# Substitutions in a nanobody against a NIPSNAP protein

The target is a NIPSNAP protein from Microbacteriaceae: MTERTFQLRHYTTVPEHFDGFVAWWARTLPPLRARHGFAVESAYGIRDRHQFIWVVSHPGDRAAFEAAERRYADAADRAAAFAGIPNWMETMDITFVDAVTTTAQEIDRQEPGEAPQ

The starting nanobody, numbered sequentially rather than by an antibody scheme: EVQLVESGGGLVQPGGSLRLSCAASGRTDDIFYSAWFRQAPGQEREFVAGILELYGFILYADSVRGRFTNSRDNSKNTLYLQMNSLRAEDTAVYYCAATEDYYYTRTNKAEAYDYWGQGTLVTVSS

All structures and effects described here come from computation, not from experiment.

## CDR3 along the target's Met92 to Phe96 strand

The first design is Arg106Asp in the binder's CDR3, where the arginine only grazes target Asp93. Following this substitution, the complex is predicted to be about equally stable. Asp106 puts a negative charge near Asp93, which would normally be repulsive, so the position may be exposed enough for water to screen it. The starting nanobody remains the parent, the best design so far and the basis for the next.

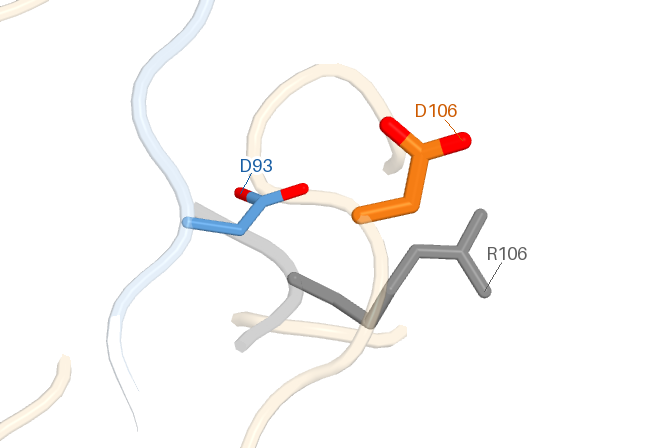
Arg106Asp beside target Asp93, with the old side chain in gray, the new one in orange and target residues in blue. Dashes in these pictures mark polar contacts in a single prediction; a bond that most other predictions lack is treated as absent in the text.

Thr105Ser + Thr107Ser removes a methyl group on either side of that position. Thr105 lightly brushes target Asp93, Ile94 and Thr95, while Thr107 hydrogen bonds to Asp93 through its backbone and side chain. The pair improves predicted binding and becomes the parent. Ser105 stays in light contact, and Ser107 keeps the Asp93 bonds while adding one to the backbone of target Met92. A less crowded hydroxyl may reach the strand more easily, though neither substitution is tested alone.

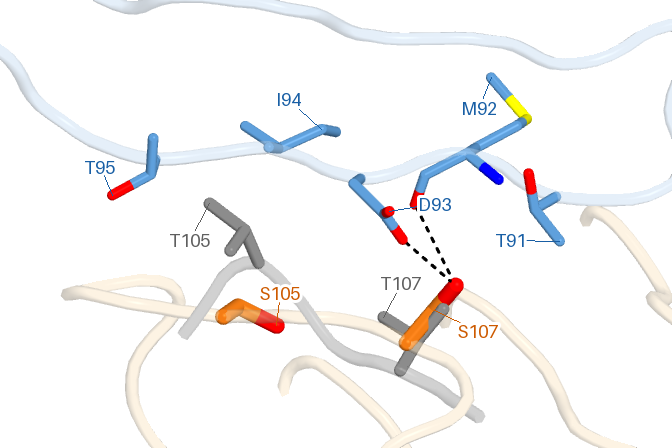
Thr105Ser + Thr107Ser along target residues Thr91 to Thr95.

Tyr104Ser removes a CDR3 ring that just reaches target Thr95. In this mutant, modelled binding is essentially preserved, and the parent stays. Ser104 makes no lasting contact, and binder Tyr102 comes off target Ile94, which suggests that neither contact matters much here.

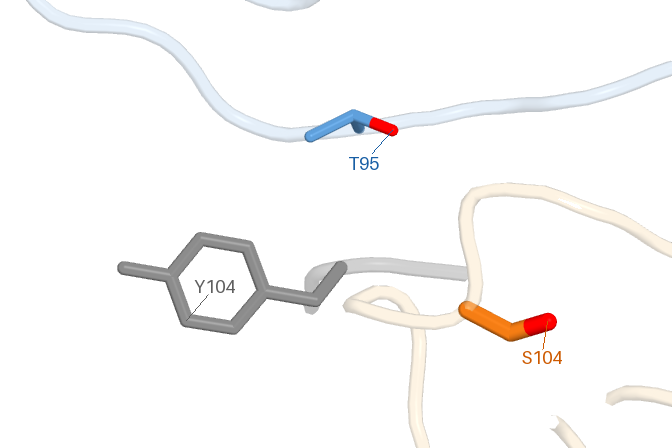
Tyr104Ser next to target Thr95.

## CDR1 and CDR2 aromatics and their CDR3 neighbors

Tyr55Trp enlarges a CDR2 residue that hydrogen bonds to target Arg9 and Glu69 and lies against Glu69, Ala73 and Arg78. The computed verdict on binding is strongly unfavorable, and the design is dropped. No reliable bound arrangement emerges, so there are no new contacts to inspect. The site probably suits a ring tipped with a hydroxyl, which can both donate and accept hydrogen bonds, whereas tryptophan is bulkier and its ring NH only donates.

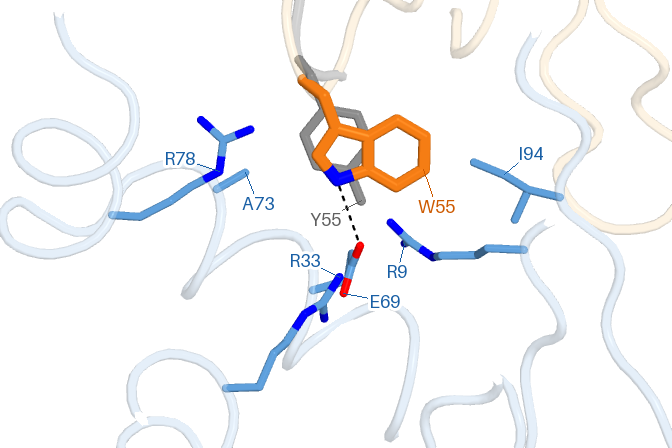
Tyr55Trp among target Arg9, Glu69, Ala73 and Arg78.

Tyr33Phe + Ser105Val replaces hydroxyl-bearing residues with nonpolar ones. In CDR1, Tyr33 hydrogen bonds to the backbone of target Met92 and Ile94, while Ser105 skims the same strand. In this variant, the binder's predicted hold is about unchanged, and the parent is kept. Phe33 has no steady contact, but Val105 pairs backbone to backbone with Ile94. Elsewhere, gains such as a salt bridge from binder Arg65 to target Glu90 may offset losses such as the bond from binder Tyr55 to target Arg9.

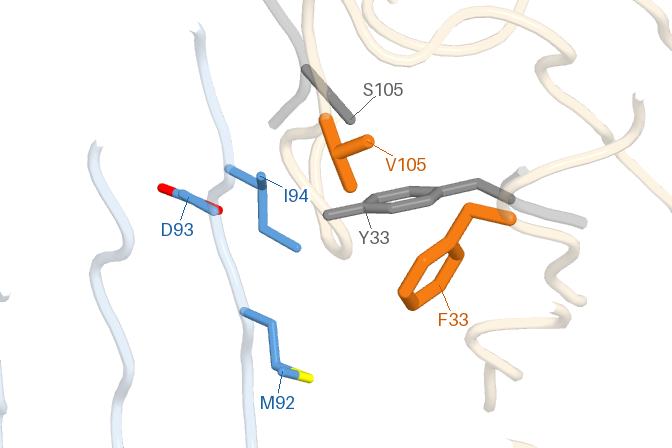
Tyr33Phe + Ser105Val with target Met92, Asp93 and Ile94.

Next is Phe57Glu + Ser107Phe. Phe57 in CDR2 rests on target Phe82 and Met92, and Ser107 hydrogen bonds to Met92 and Asp93. The pair is expected to impair binding severely and is discarded. The model cannot place this binder with confidence. Either change could be responsible, since one brings a charge onto a hydrophobic patch and the other puts a large ring where a small hydroxyl meets the strand.

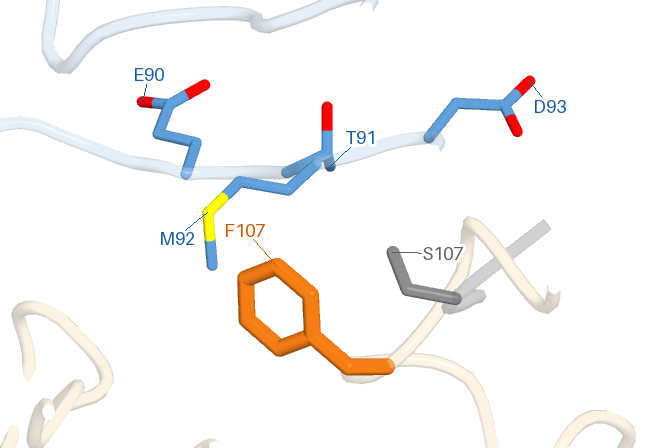
Ser107Phe beside target residues Glu90 to Asp93.

Phe32Leu shrinks a CDR1 side chain that leans on target Ile94. After this substitution, the modelled complex is about as stable as the parent, which stays. Leu32 has no persistent target contact, so the ring's packing appears to contribute little.

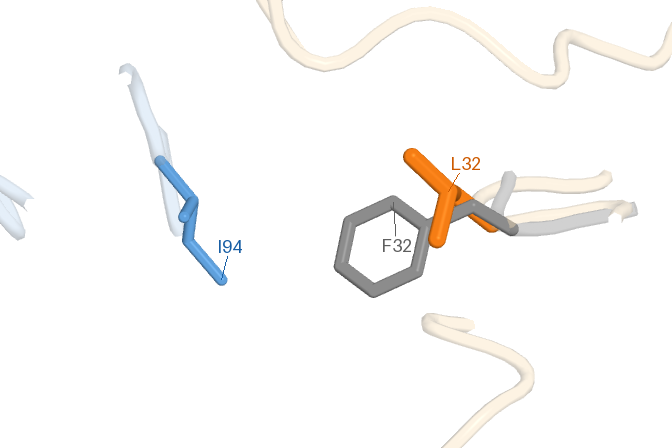
Phe32Leu near target Ile94.

Arg106Ser + Ser107Ala moves a hydroxyl one place along CDR3. Arg106 scarcely meets target Asp93, whereas Ser107 bonds to both Asp93 and the Met92 backbone. The pair weakens predicted binding and is not kept. Ser106 does hydrogen bond to Asp93, but Ala107 retains only faint contact, and binder Tyr102 leaves target Ile94. A hydroxyl at 106 apparently cannot replace one at 107.

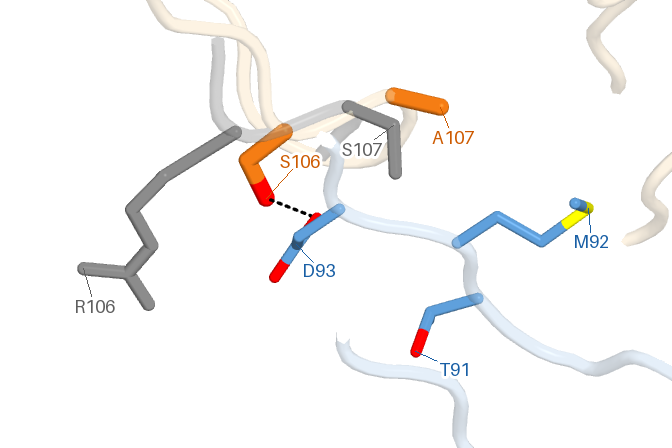
Arg106Ser + Ser107Ala with target Thr91, Met92 and Asp93.

Tyr33Phe + Asp101Asn removes the hydroxyl that bonds to the backbone of target Met92 and Ile94, and neutralizes a CDR3 residue with no steady contact in this parent. For this mutant, computed binding is roughly preserved, so the parent stands. Phe33 settles against Met92, and Asn101 remains unengaged. Binder Tyr55 gains packing with target Tyr72 while binder Ser107 loses a bond to Asp93, plausibly an even trade.

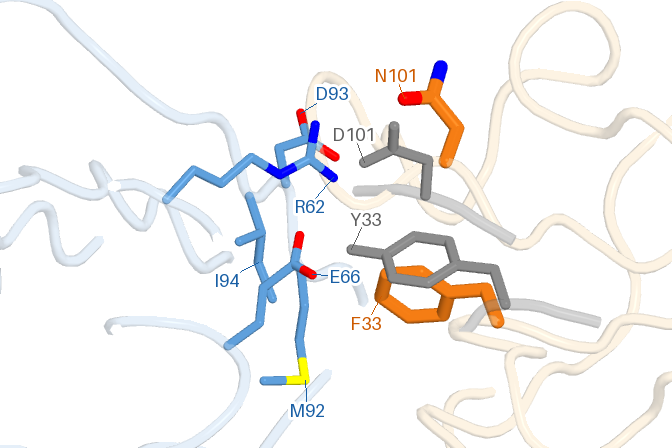
Tyr33Phe + Asp101Asn with target Arg62, Glu66, Met92 and Ile94.

## Around target Met92 and the helical surface

Leu52Trp + Leu59Tyr makes two CDR2 leucines aromatic. Leu52 sits against target Met92 and Ile94, and Leu59 against Met89, Thr91 and Met92. The predicted effect on binding is highly unfavorable, and the parent keeps its leucines. No dependable complex is obtained. A likely reading is that at least one position lacks room for a ring.

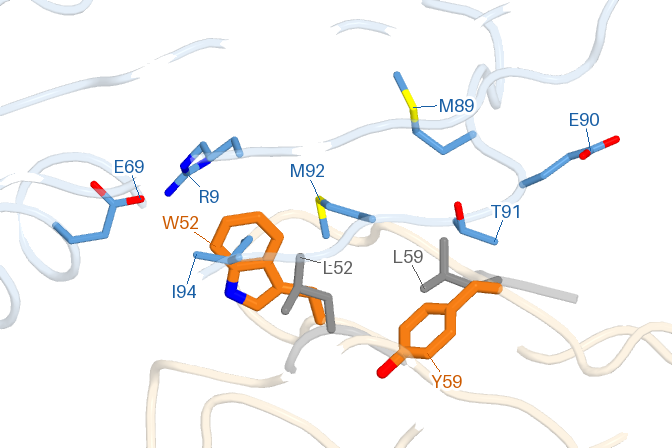
Leu52Trp + Leu59Tyr with target Met89, Thr91, Met92 and Ile94.

In Leu54Phe + Tyr102Asp, the original leucine contacts target Ala73, and the tyrosine covers Ile94 and Phe96. This variant's modelled hold on the target is much weaker, and it is set aside. Its placement is too uncertain to read contacts from. Phe54 might crowd the helix, or Asp102 might be poorly tolerated near target Phe96 and the acidic Glu66.

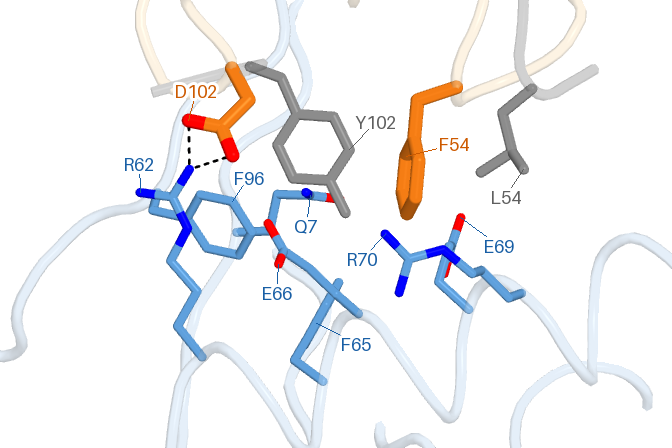
Leu54Phe + Tyr102Asp with target Arg62, Glu66, Glu69, Arg70 and Phe96.

Phe57Tyr + Tyr102Ser adds a hydroxyl to the ring lying on target Phe82 and Met92, and removes the ring lying on Ile94 and Phe96. The pair is expected to improve binding and becomes the parent. Tyr57 hydrogen bonds to the backbone of target Trp88 and Met89 while packing against Met89 and Met92. Binder Arg65 gains bonds to target Asn87 and the Met89 backbone, and Ser102 only brushes Arg62 and Phe96. Better anchoring of this target loop is a plausible cause, although the two substitutions are not separated.

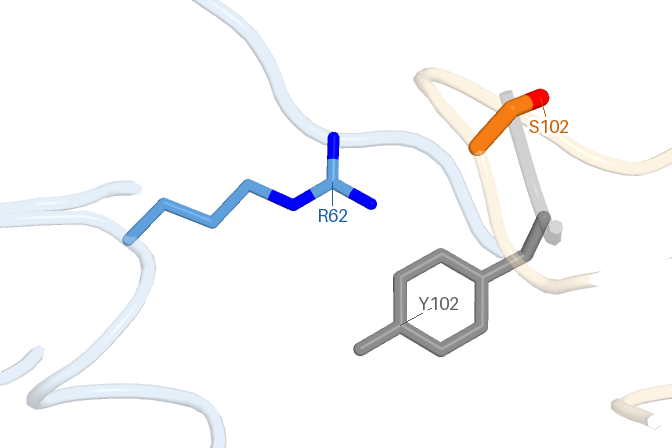
Tyr102Ser near target Arg62, with the old binder laid onto the new pose.

Phe32Tyr + Ser105Val alters two neighbors of target Ile94: Phe32 rests on it, and Ser105 now pairs with its backbone. Following these substitutions, predicted stability is about the same, and neither is carried forward. Tyr32 just reaches target Gln7, while Val105 keeps the backbone bond, which needs no side-chain hydroxyl. Other changes may cancel, as binder Ser102 gains a bond to target Glu66 and binder Asp101 loses a salt bridge to target Arg62.

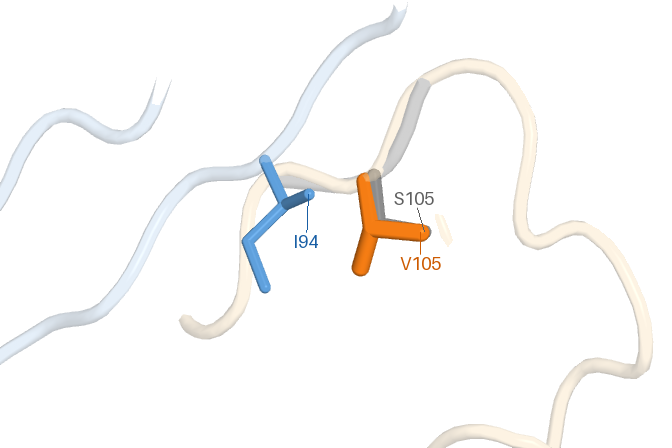
Ser105Val beside target Ile94.

Tyr55Val + Leu59Val shortens two CDR2 side chains. Tyr55 links target Arg9 and Glu69, and Leu59 covers Met89, Thr91 and Met92. The pair greatly weakens computed binding and is rejected. The model finds no convincing way to seat the binder. Valine has neither tyrosine's hydroxyl nor leucine's reach, so both polar bonds and packing probably suffer.

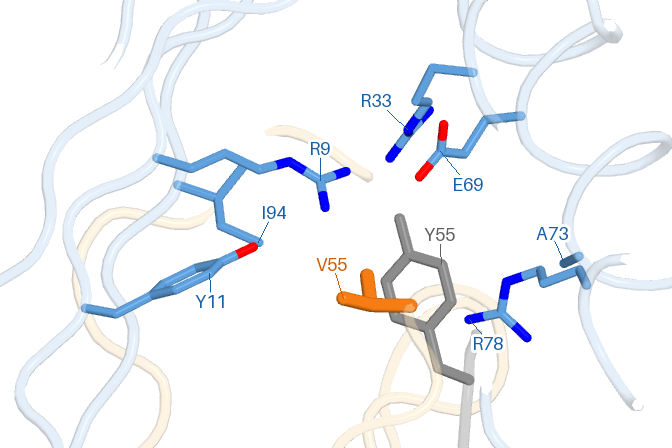
Tyr55Val among target Arg9, Glu69, Ala73 and Arg78.

Tyr55Val + Tyr57Phe leaves Leu59 intact but removes the hydroxyls that bond to target Arg9 and Glu69 and to the Trp88 and Met89 backbone. In this mutant, predicted binding is sharply diminished, so the parent stays. The binder shifts: Val55 moves onto target Met92 and Ile94, and Phe57 lies among hydrophobic target residues including Trp24, Phe82 and Trp88. Binder Tyr33 and Ile58 lose their bonds to target Met92 and Asn87, respectively. The tyrosines likely help fix the orientation, and new hydrophobic contact does not seem to compensate for their loss.

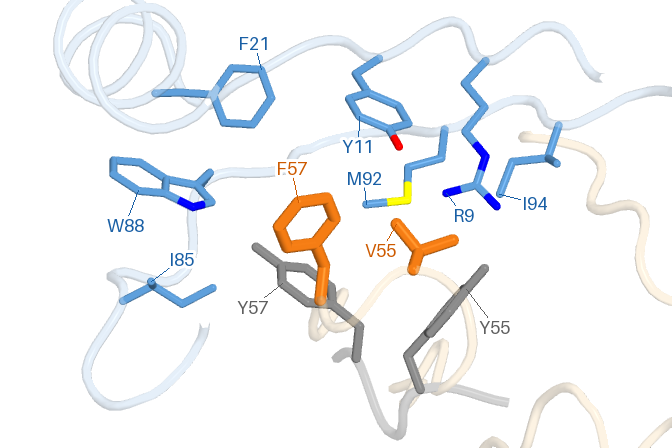
Tyr55Val + Tyr57Phe with target Arg9, Tyr11, Ile85, Trp88, Met92 and Ile94.

## Where CDR1 and CDR3 meet the strand

Tyr33Phe now comes alone, on a parent whose Tyr33 bonds to the backbone of target Met92. The computed call on binding is favorable, and this design becomes the parent. Phe33 only grazes Met92 and Ile94. Elsewhere, binder Tyr55 gains packing with target Tyr72, and binder Arg65 and Ser102 gain bonds to the target's Asn87 backbone and Glu66, respectively. There are also losses, including the salt bridge from binder Asp101 to target Arg62, so the contacts do not clearly explain the gain. Since Tyr33Phe is neutral in the earlier pairs, its benefit may depend on the surrounding substitutions.

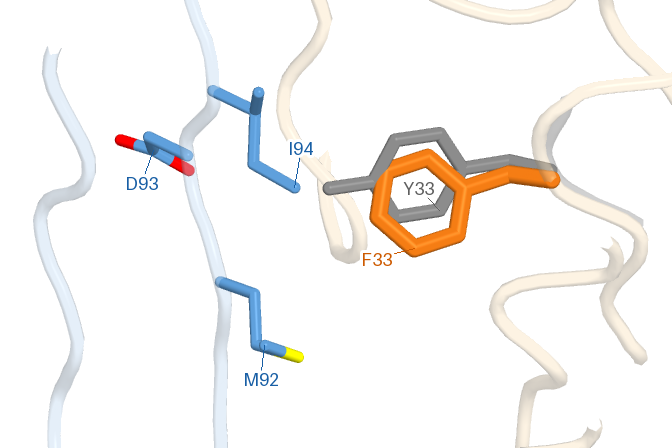
Tyr33Phe near target Met92, Asp93 and Ile94.

Tyr104His + Ser107Leu changes CDR3, where Tyr104 now rests on target Thr95 and Ser107 sits against Met92, hydrogen bonding to its backbone. In this variant, the predicted hold on the target is far weaker, and the parent is retained. His104 makes only slight contact with target Ile94. Leu107 still touches Met92 but loses the hydrogen bonds, and binder Phe32, Tyr55 and Arg65 also shed contacts. As with alanine and phenylalanine, the lack of a small hydroxyl-bearing side chain at 107 is a likely cause, though His104 may contribute.

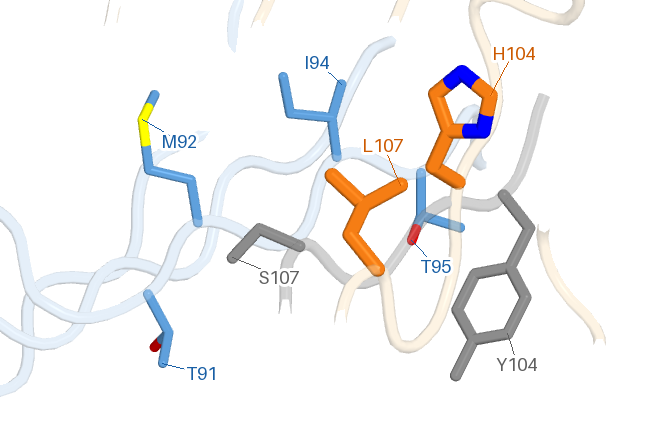
Tyr104His + Ser107Leu with target Thr91, Met92, Ile94 and Thr95.

## The interface as a whole

The best design is Tyr33Phe + Phe57Tyr + Tyr102Ser + Thr105Ser + Thr107Ser. It is predicted to bind far better than the starting nanobody, and its interface is modelled with confidence.

Its sequence is: EVQLVESGGGLVQPGGSLRLSCAASGRTDDIFFSAWFRQAPGQEREFVAGILELYGYILYADSVRGRFTNSRDNSKNTLYLQMNSLRAEDTAVYYCAATEDSYYSRSNKAEAYDYWGQGTLVTVSS

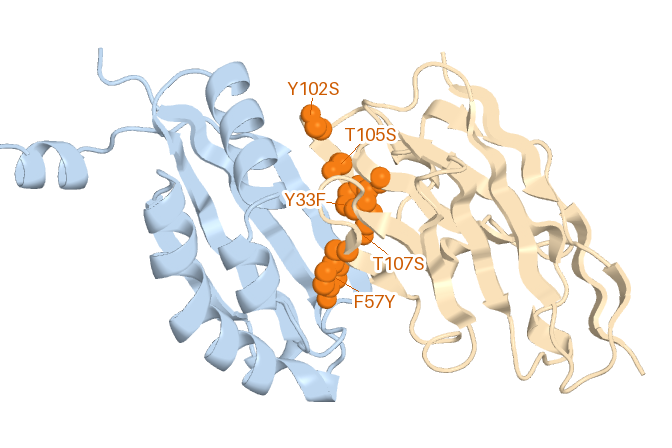
The final complex, with the target in pale blue, the binder in pale orange and side chains that differ from the start as orange spheres.

The predictions favor a binder anchored by CDR2 and CDR3. In CDR2, they favor tyrosine at 55, bonding to target Arg9 and Glu69, and tyrosine at 57, bonding to the backbone of target Trp88 and Met89. Leucines at 52 and 59 cover target Met92, Leu54 rests on the helix, and framework Arg65 helps hold the target loop at Asn87.

CDR3 follows the target strand from Met92 to Phe96, with backbone bonds from binder positions 103, 105 and 107. Position 107 appears to need a small side chain with a hydroxyl, and the best design uses serine. In that setting, phenylalanine is favored at 33 and serine suits 102, while positions 32, 105 and 106 tolerate some variation.

The predictions argue against replacing Tyr55 and, on the evidence of paired substitutions only, against resizing the CDR2 leucines, placing acidic residues at 57 or 102, or making 107 nonpolar.